# Side-chain replacements in a minibinder for adenylyl-sulfate kinase

The target is bacterial adenylyl-sulfate kinase.

Target sequence: MLIIFSGLPGSGKSTIAQALAKQLNALYLRIDTIEQAIRKADEDNREMGPAGYFVAYSLAKENLQLGATVVADSVNPLALTRDAYRAIALSTRTGFLEIEIICSDIIEHRKRVETRVSEVEGLTLPDWKRVTELDYEPWNREHLILDSYSLSRDECVSWIIDVLSQCPPLEKSLNGGS

Starting binder sequence: SSSELIKKVAEKIGKEKGVEIDEFYYALLANYIEYKFMESEVDVNDEESVEEALREFFKEYLGL

Computed backbone of the complex, before any changes:
């Protein structure tokens, strides 16, 4: 199962994604962590390019093929980036769930952006101006939307678990004869 | 939309360079553009800005 988180910086996305991954004992892939680790190792201070994504895609694909659950955590502001995660699940014949986390109250969202501290060592977080300038494309398909202003972290996690319990697994030959 | 603009420009460059871009490479291009946008190095609504960034990607990461 590939669980794909999307949402603006400061929406509470990573907090919910981490709590879900912990509860499911899932592999948690945060693009920011991967990119920052590569940046720290790059003695030439070269531009990041797509290296973080090559790592994330390779690890996600391999672990899905081994039957693991993977939680992918990225802003995903563009339809193309959302389609990319979906394509990984399809290529491995695994189920997926697309989740958008929002913060519906603009005052609270701004407060979160301005007061939060990165859990990723050395990562500079975007300020409120940067967040509001982000071109976040509207979704063009059905997906799960959860409001972190209206719902607690644990309520969001419980809701996602309930949705996952209703998703049929991809068919496996193991259960056909009983 | 920004995804449609990115796809349009990538197809133009791919045709020019004689390469077909599959869904996986569109994902890599999109992530590169997202990274550049978050660093304020691309305007995702400006075709010329997107084209410059994608030509850099093709040159640096695909050798084209």

Every structure here, and every gain, loss or tie in binding, comes from computation rather than measurement.

## V44S

What happens when V44, in a binder loop, becomes serine? Predicted binding is essentially unchanged, so the starting design remains the incumbent, the best design so far.

Valine rests against the target's D135, whereas the smaller, polar serine only grazes it. Elsewhere, binder Y26 gains contact with target L80. The two shifts may offset each other, or the valine contact may simply be worth little.

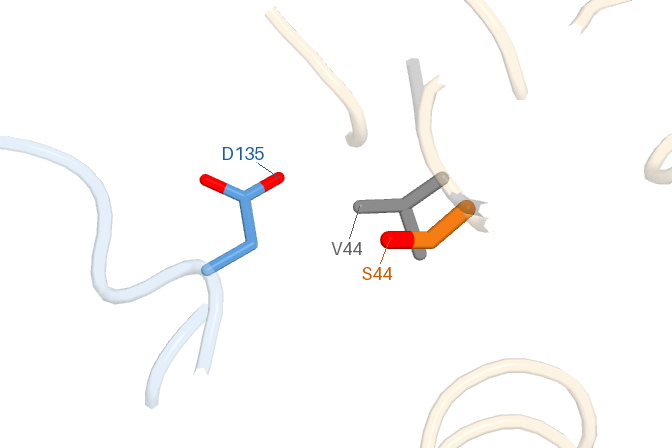
V44S beside target D135, with the old side chain in gray, the new one in orange and target residues in blue. Throughout, dashed lines are the polar contacts of just the one model drawn; a bond that most other predictions lack is treated as absent in the text.

## V44A

How does alanine fare at the same position? This replacement is predicted to weaken binding, and the incumbent stays.

Valine's contact with target D135 has no clear counterpart, because the candidate cannot be placed on the target with confidence. Serine also gives up most of that contact at no apparent cost, so the contacts do not explain the difference.

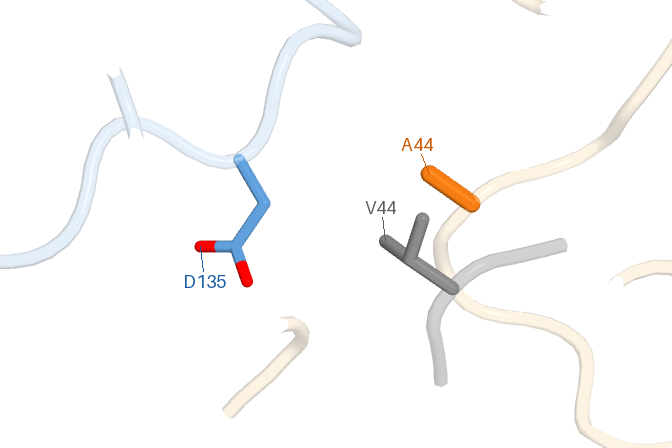
V44A beside target D135.

## E23V + E34I + M38D

What follows from putting valine, isoleucine and aspartate into the binder's second helix? Predicted affinity is higher, and this candidate becomes the incumbent.

Binder E23 hardly reaches target D83 and A87, while valine settles against both. Removing a negative charge near D83 may also help. At position 34, isoleucine keeps glutamate's contact with target P77 and adds L78, a natural partner for a nonpolar side chain. M38 only brushes target P126, R130 and L134, whereas aspartate forms a salt bridge and a backbone hydrogen bond with R130.

Other binder residues adjust. F24 moves from target Y57 to A87 and I88, Y26 meets L80, A27 leaves A84, and S40 loses its hydrogen bond to R130. Since the replacements arrive together, the gain cannot be assigned to any one of them.

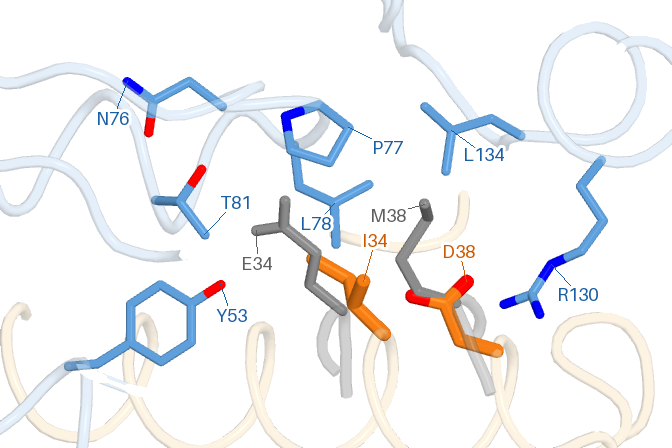
E34I and M38D among target residues including P77, L78, R130 and L134.

## A30T

What does threonine do in place of A30, in the binder's second helix? Predicted binding is sharply reduced, and the incumbent is kept.

Alanine's methyl group lies against target L80. With threonine, no reliable binding arrangement emerges. Threonine adds bulk and a hydroxyl close to the backbone, so a plausible reading is that the helix sits too near L80 to accommodate it.

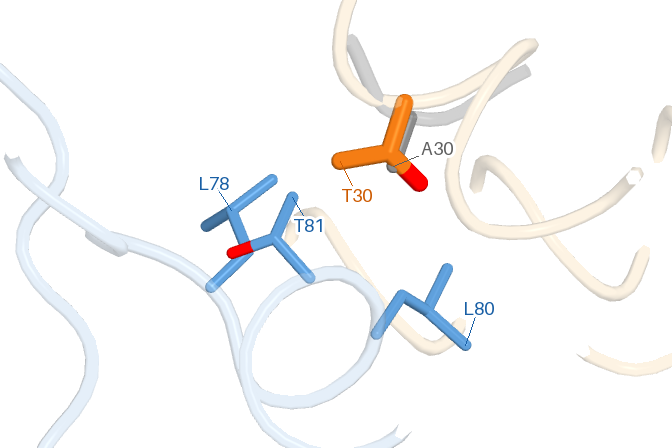
A30T with target L78, L80 and T81.

## S3V

What is the effect of valine at S3, at the start of the binder's first helix? It is predicted to weaken binding greatly, so it is not carried forward.

Binder S3 hydrogen-bonds to the backbone of target A79 and L80, touches L80, and forms both side-chain and backbone hydrogen bonds with E137. The valine candidate has no dependable position on the target. Valine is bulkier and has no hydroxyl, which suggests that this spot needs a small side chain able to hydrogen-bond at short range.

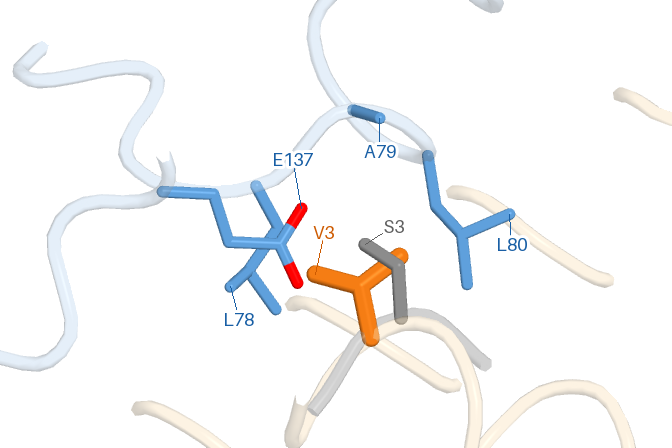
S3V laid onto the incumbent's pose, with target L78, A79, L80 and E137.

## S3H + A30Y + F37Q

How does the binder respond to histidine at 3, tyrosine at 30 and glutamine at 37? Predicted affinity is far lower, and the incumbent stands.

In the incumbent, S3 bonds to target A79, L80 and E137, A30 sits against L80, and F37, in the second helix, only skims E133. The candidate's placement is too uncertain to read new contacts. Histidine can hydrogen-bond, but its ring is much larger than serine, and tyrosine dwarfs alanine. Crowding at either position would fit the earlier results, though the separate effects, including that of F37Q, are unknown.

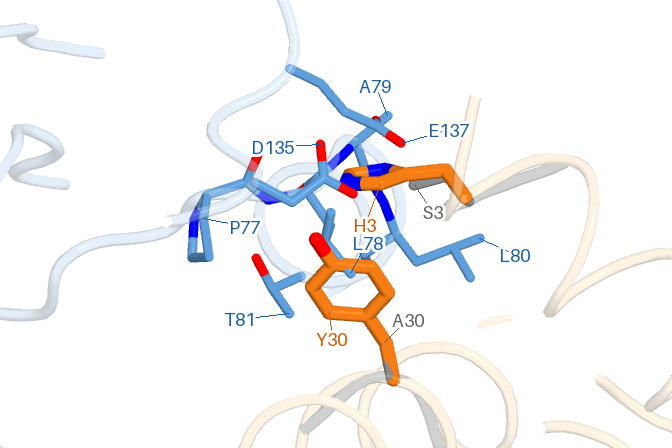
S3H and A30Y laid onto the incumbent's pose, near target residues including A79, L80, T81 and E137.

## L28F

What does an aromatic ring do at L28, in the binder's second helix? Predicted binding stays about level, and the incumbent keeps its leucine.

Both leucine and phenylalanine nestle against target P50, Y53, F54 and Y57. This largely aromatic patch seems to accept either hydrophobic shape, and the larger one finds no new partner.

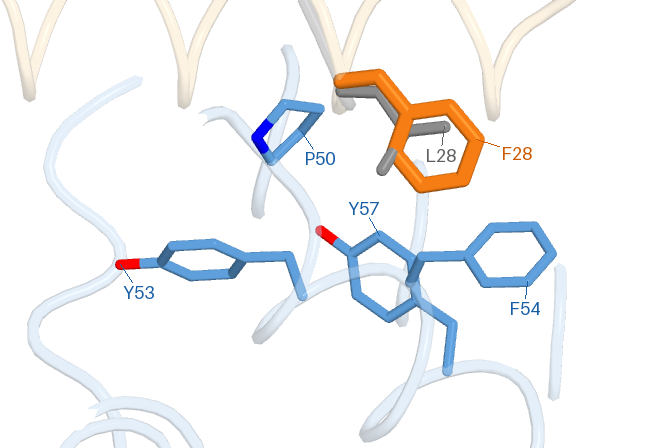
L28F against target P50, Y53, F54 and Y57.

## F24Y

What comes of adding a hydroxyl to F24, in the same binder helix? Predicted binding is improved, and the tyrosine candidate takes over as incumbent.

Phenylalanine touches target A84, A87 and I88. Tyrosine keeps A87 and I88, lets go of A84, and shows no new hydrogen bond. Its polar tip might suit a partly exposed position, but the contacts do not account for the gain.

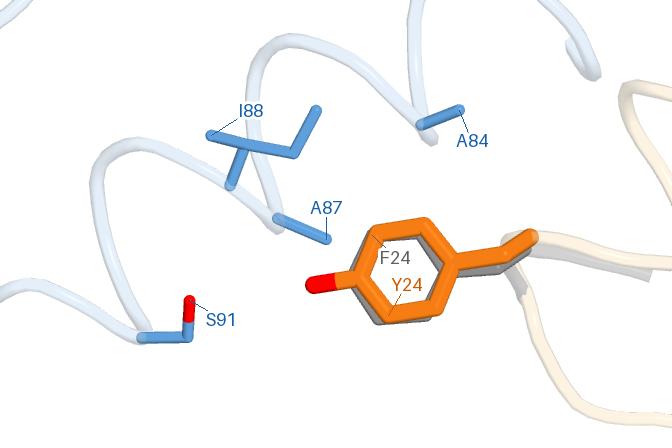
F24Y with target A84, A87, I88 and S91.

## D38W + V44T

What happens with tryptophan at 38, near the end of the binder's second helix, and threonine at loop position 44? The pair is predicted to strengthen binding, and both replacements enter the incumbent.

By this stage, binder D38 holds only a backbone hydrogen bond to target R130. Tryptophan instead spreads across P9, P126, R130 and L134, and its neighbor F37 gains packing and a backbone hydrogen bond with R130. At position 44, valine's faint contact with target D135 gives way to no lasting contact at all.

A broad ring suits prolines, leucine and the long stem of arginine. That makes tryptophan the likelier contributor, although neither replacement is tested alone.

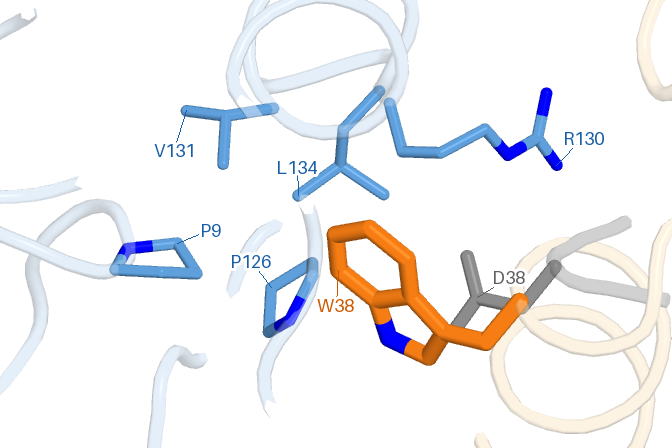
D38W with target P9, P126, R130, V131 and L134.

## A30M

How does a flexible, nonpolar methionine do at binder position 30? Predicted affinity drops steeply, and alanine stays.

The close fit of A30 against target L80 is replaced by an uncertain placement of the whole binder. Methionine has neither threonine's hydroxyl nor its branch, so size looks like the shared problem.

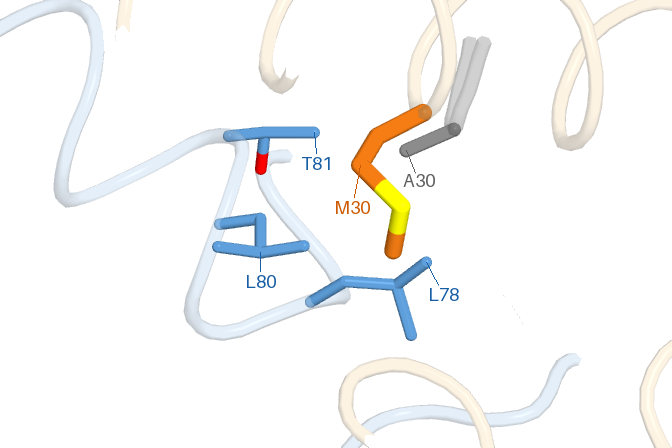
A30M with target L78, L80 and T81.

## L28M + A30E + F37L

What results from methionine at 28, glutamate at 30 and leucine at 37, all in the second helix? Together they are predicted to weaken binding severely, and none is kept.

In the incumbent, L28 lies against target Y53, F54 and Y57, and A30 against L80. F37 covers R130, E133 and L134 and has a backbone hydrogen bond to R130. The candidate yields no trustworthy complex to compare. Glutamate brings bulk and charge beside a leucine and could be enough to explain the loss, so little can be concluded about L28M or F37L.

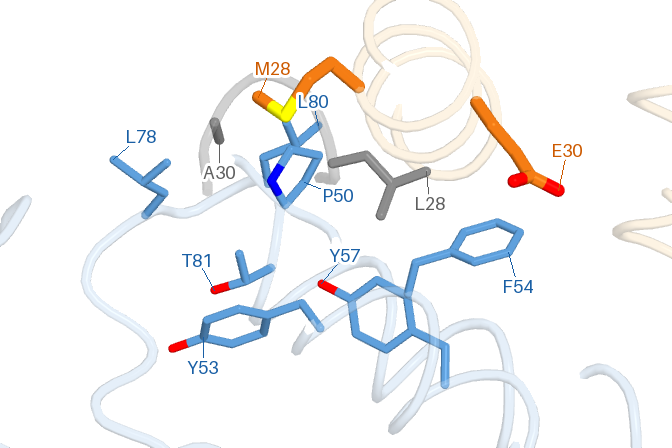
L28M and A30E among target residues including Y53, F54, Y57 and L80.

## Y25L + N45F

What about leucine at 25, in the second helix, with phenylalanine at loop position 45? Predicted affinity rises, making this candidate the new incumbent.

Binder Y25 touches target F54, while leucine has no stable partner on the target. Position 45 goes the other way: asparagine makes no consistent contact, but phenylalanine lies against target L78 and D135. In addition, binder N31 gains contact with T81, V42 forms a backbone hydrogen bond with R130, and D43 makes a salt bridge with R130.

The ring may anchor the loop on L78 and so help position its neighbors, but its effect cannot be separated from that of Y25L.

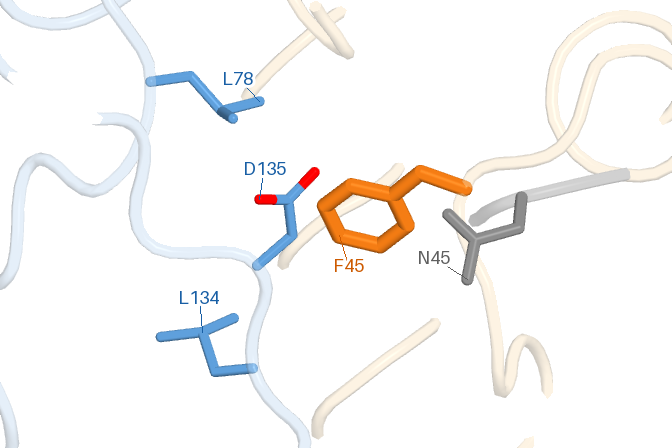
N45F with target L78, L134 and D135.

## A30L + N31T

How do leucine and threonine fare at the adjacent helix positions 30 and 31? Predicted binding is heavily reduced, leaving the incumbent in place.

Binder A30 contacts target L80, while N31 fits against Y53 and T81 and hydrogen-bonds to Y57. With both replaced, the binder finds no convincing position. Leucine probably crowds L80, as other larger residues seem to, and the shorter threonine may not reach Y57. Either could contribute.

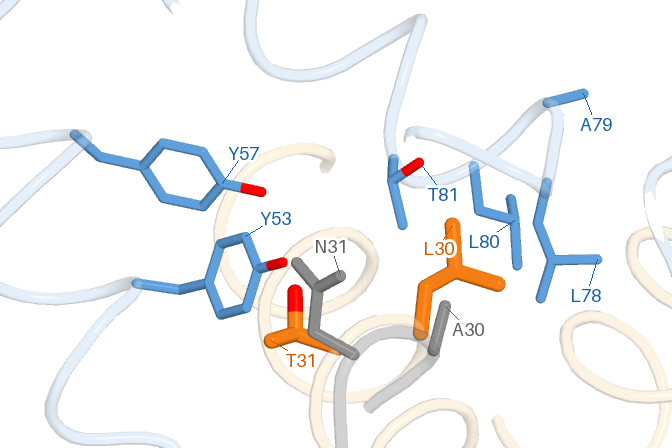
A30L and N31T laid onto the incumbent's pose, with target residues including Y53, Y57, L80 and T81.

## V23A

What happens when V23, at the start of the binder's second helix, shrinks to alanine? Predicted affinity is lower, so valine is retained.

Valine presses against target D83 and A87, but alanine makes only glancing contact with A84 and A87. Binder Y24 also loses its contact with A87. Valine's extra bulk appears to fill space here and may steady the neighboring ring.

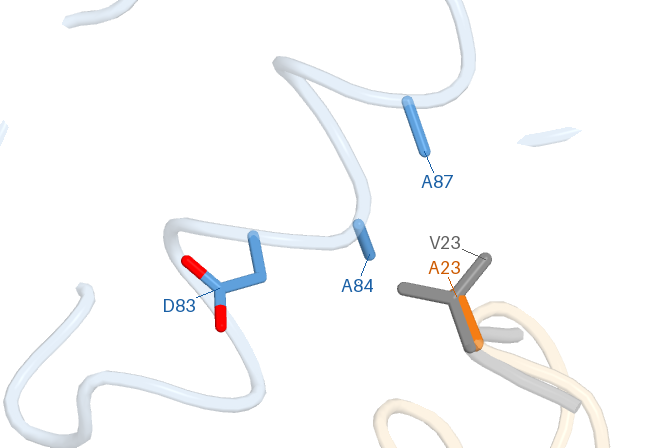
V23A with target D83, A84 and A87.

## Y24L + A27T

What do leucine at 24 and threonine at 27 do on this face of the helix? Predicted binding is reduced, and the incumbent is unchanged.

Binder Y24 lies on target A87 and I88, whereas leucine contacts Y57 instead. Threonine keeps A27's contact with target Y57, adds T81 and A84, and hydrogen-bonds to the backbone of L80 and A84. Meanwhile, binder V23 loses A87 and Y26 loses L80.

New hydrogen bonds therefore do not guarantee a predicted gain. The lost packing may outweigh them, though neither replacement can be singled out.

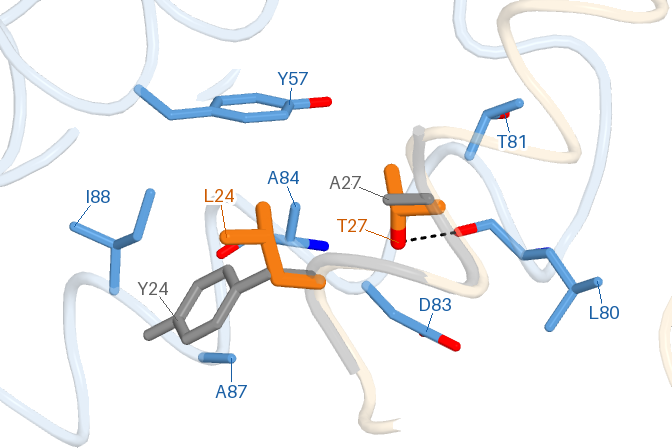
Y24L and A27T among target residues including Y57, L80, T81, A84, A87 and I88.

## The final design

The best design overall is the incumbent established by Y25L + N45F. Relative to the start, it carries E23V + F24Y + Y25L + E34I + M38W + V44T + N45F. Its predicted affinity is much higher, and its interface is modelled with confidence.

Final binder sequence: SSSELIKKVAEKIGKEKGVEIDVYLYALLANYIIYKFWESEVDTFDEESVEEALREFFKEYLGL

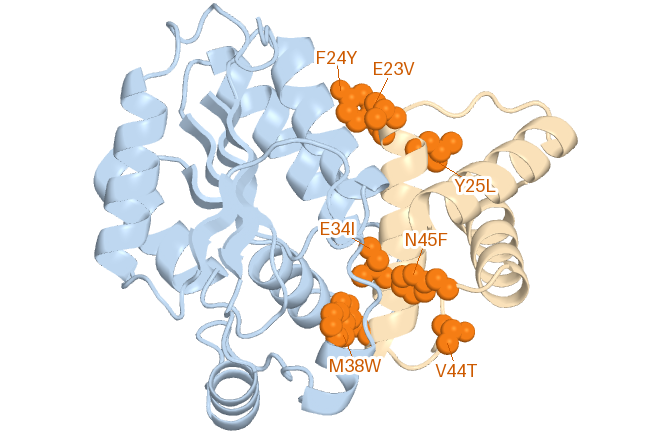
The whole final complex, with the target in pale blue, the binder in pale orange and side chains that differ from the start as orange spheres.

## What this target wants from a binder

Around target L80, the predictions favor small side chains. Keep serine at binder position 3, where it bonds to E137 and the backbone of A79 and L80, and alanine at 30. Every candidate that enlarges either one has much lower predicted affinity.

Along the second helix, they favor valine over alanine at 23 and tyrosine over phenylalanine at 24, both facing target A87. Leucine or phenylalanine serves at 28, against Y53, F54 and Y57. N31, with its hydrogen bond to Y57, and F37, beside R130, are sensible to retain, although each is only replaced in combination.

Toward the end of that helix and in the following loop, the favored designs have bulky hydrophobic groups: isoleucine at 34 on target P77 and L78, tryptophan at 38 across P9, P126, R130 and L134, and phenylalanine at 45 on L78 and D135. Each arrives with other replacements, so its individual worth is inferred.

The predictions argue against added bulk at 3 and 30, against alanine at 23 or 44, and against trading the packing around target A87 and I88 for new hydrogen bonds nearby.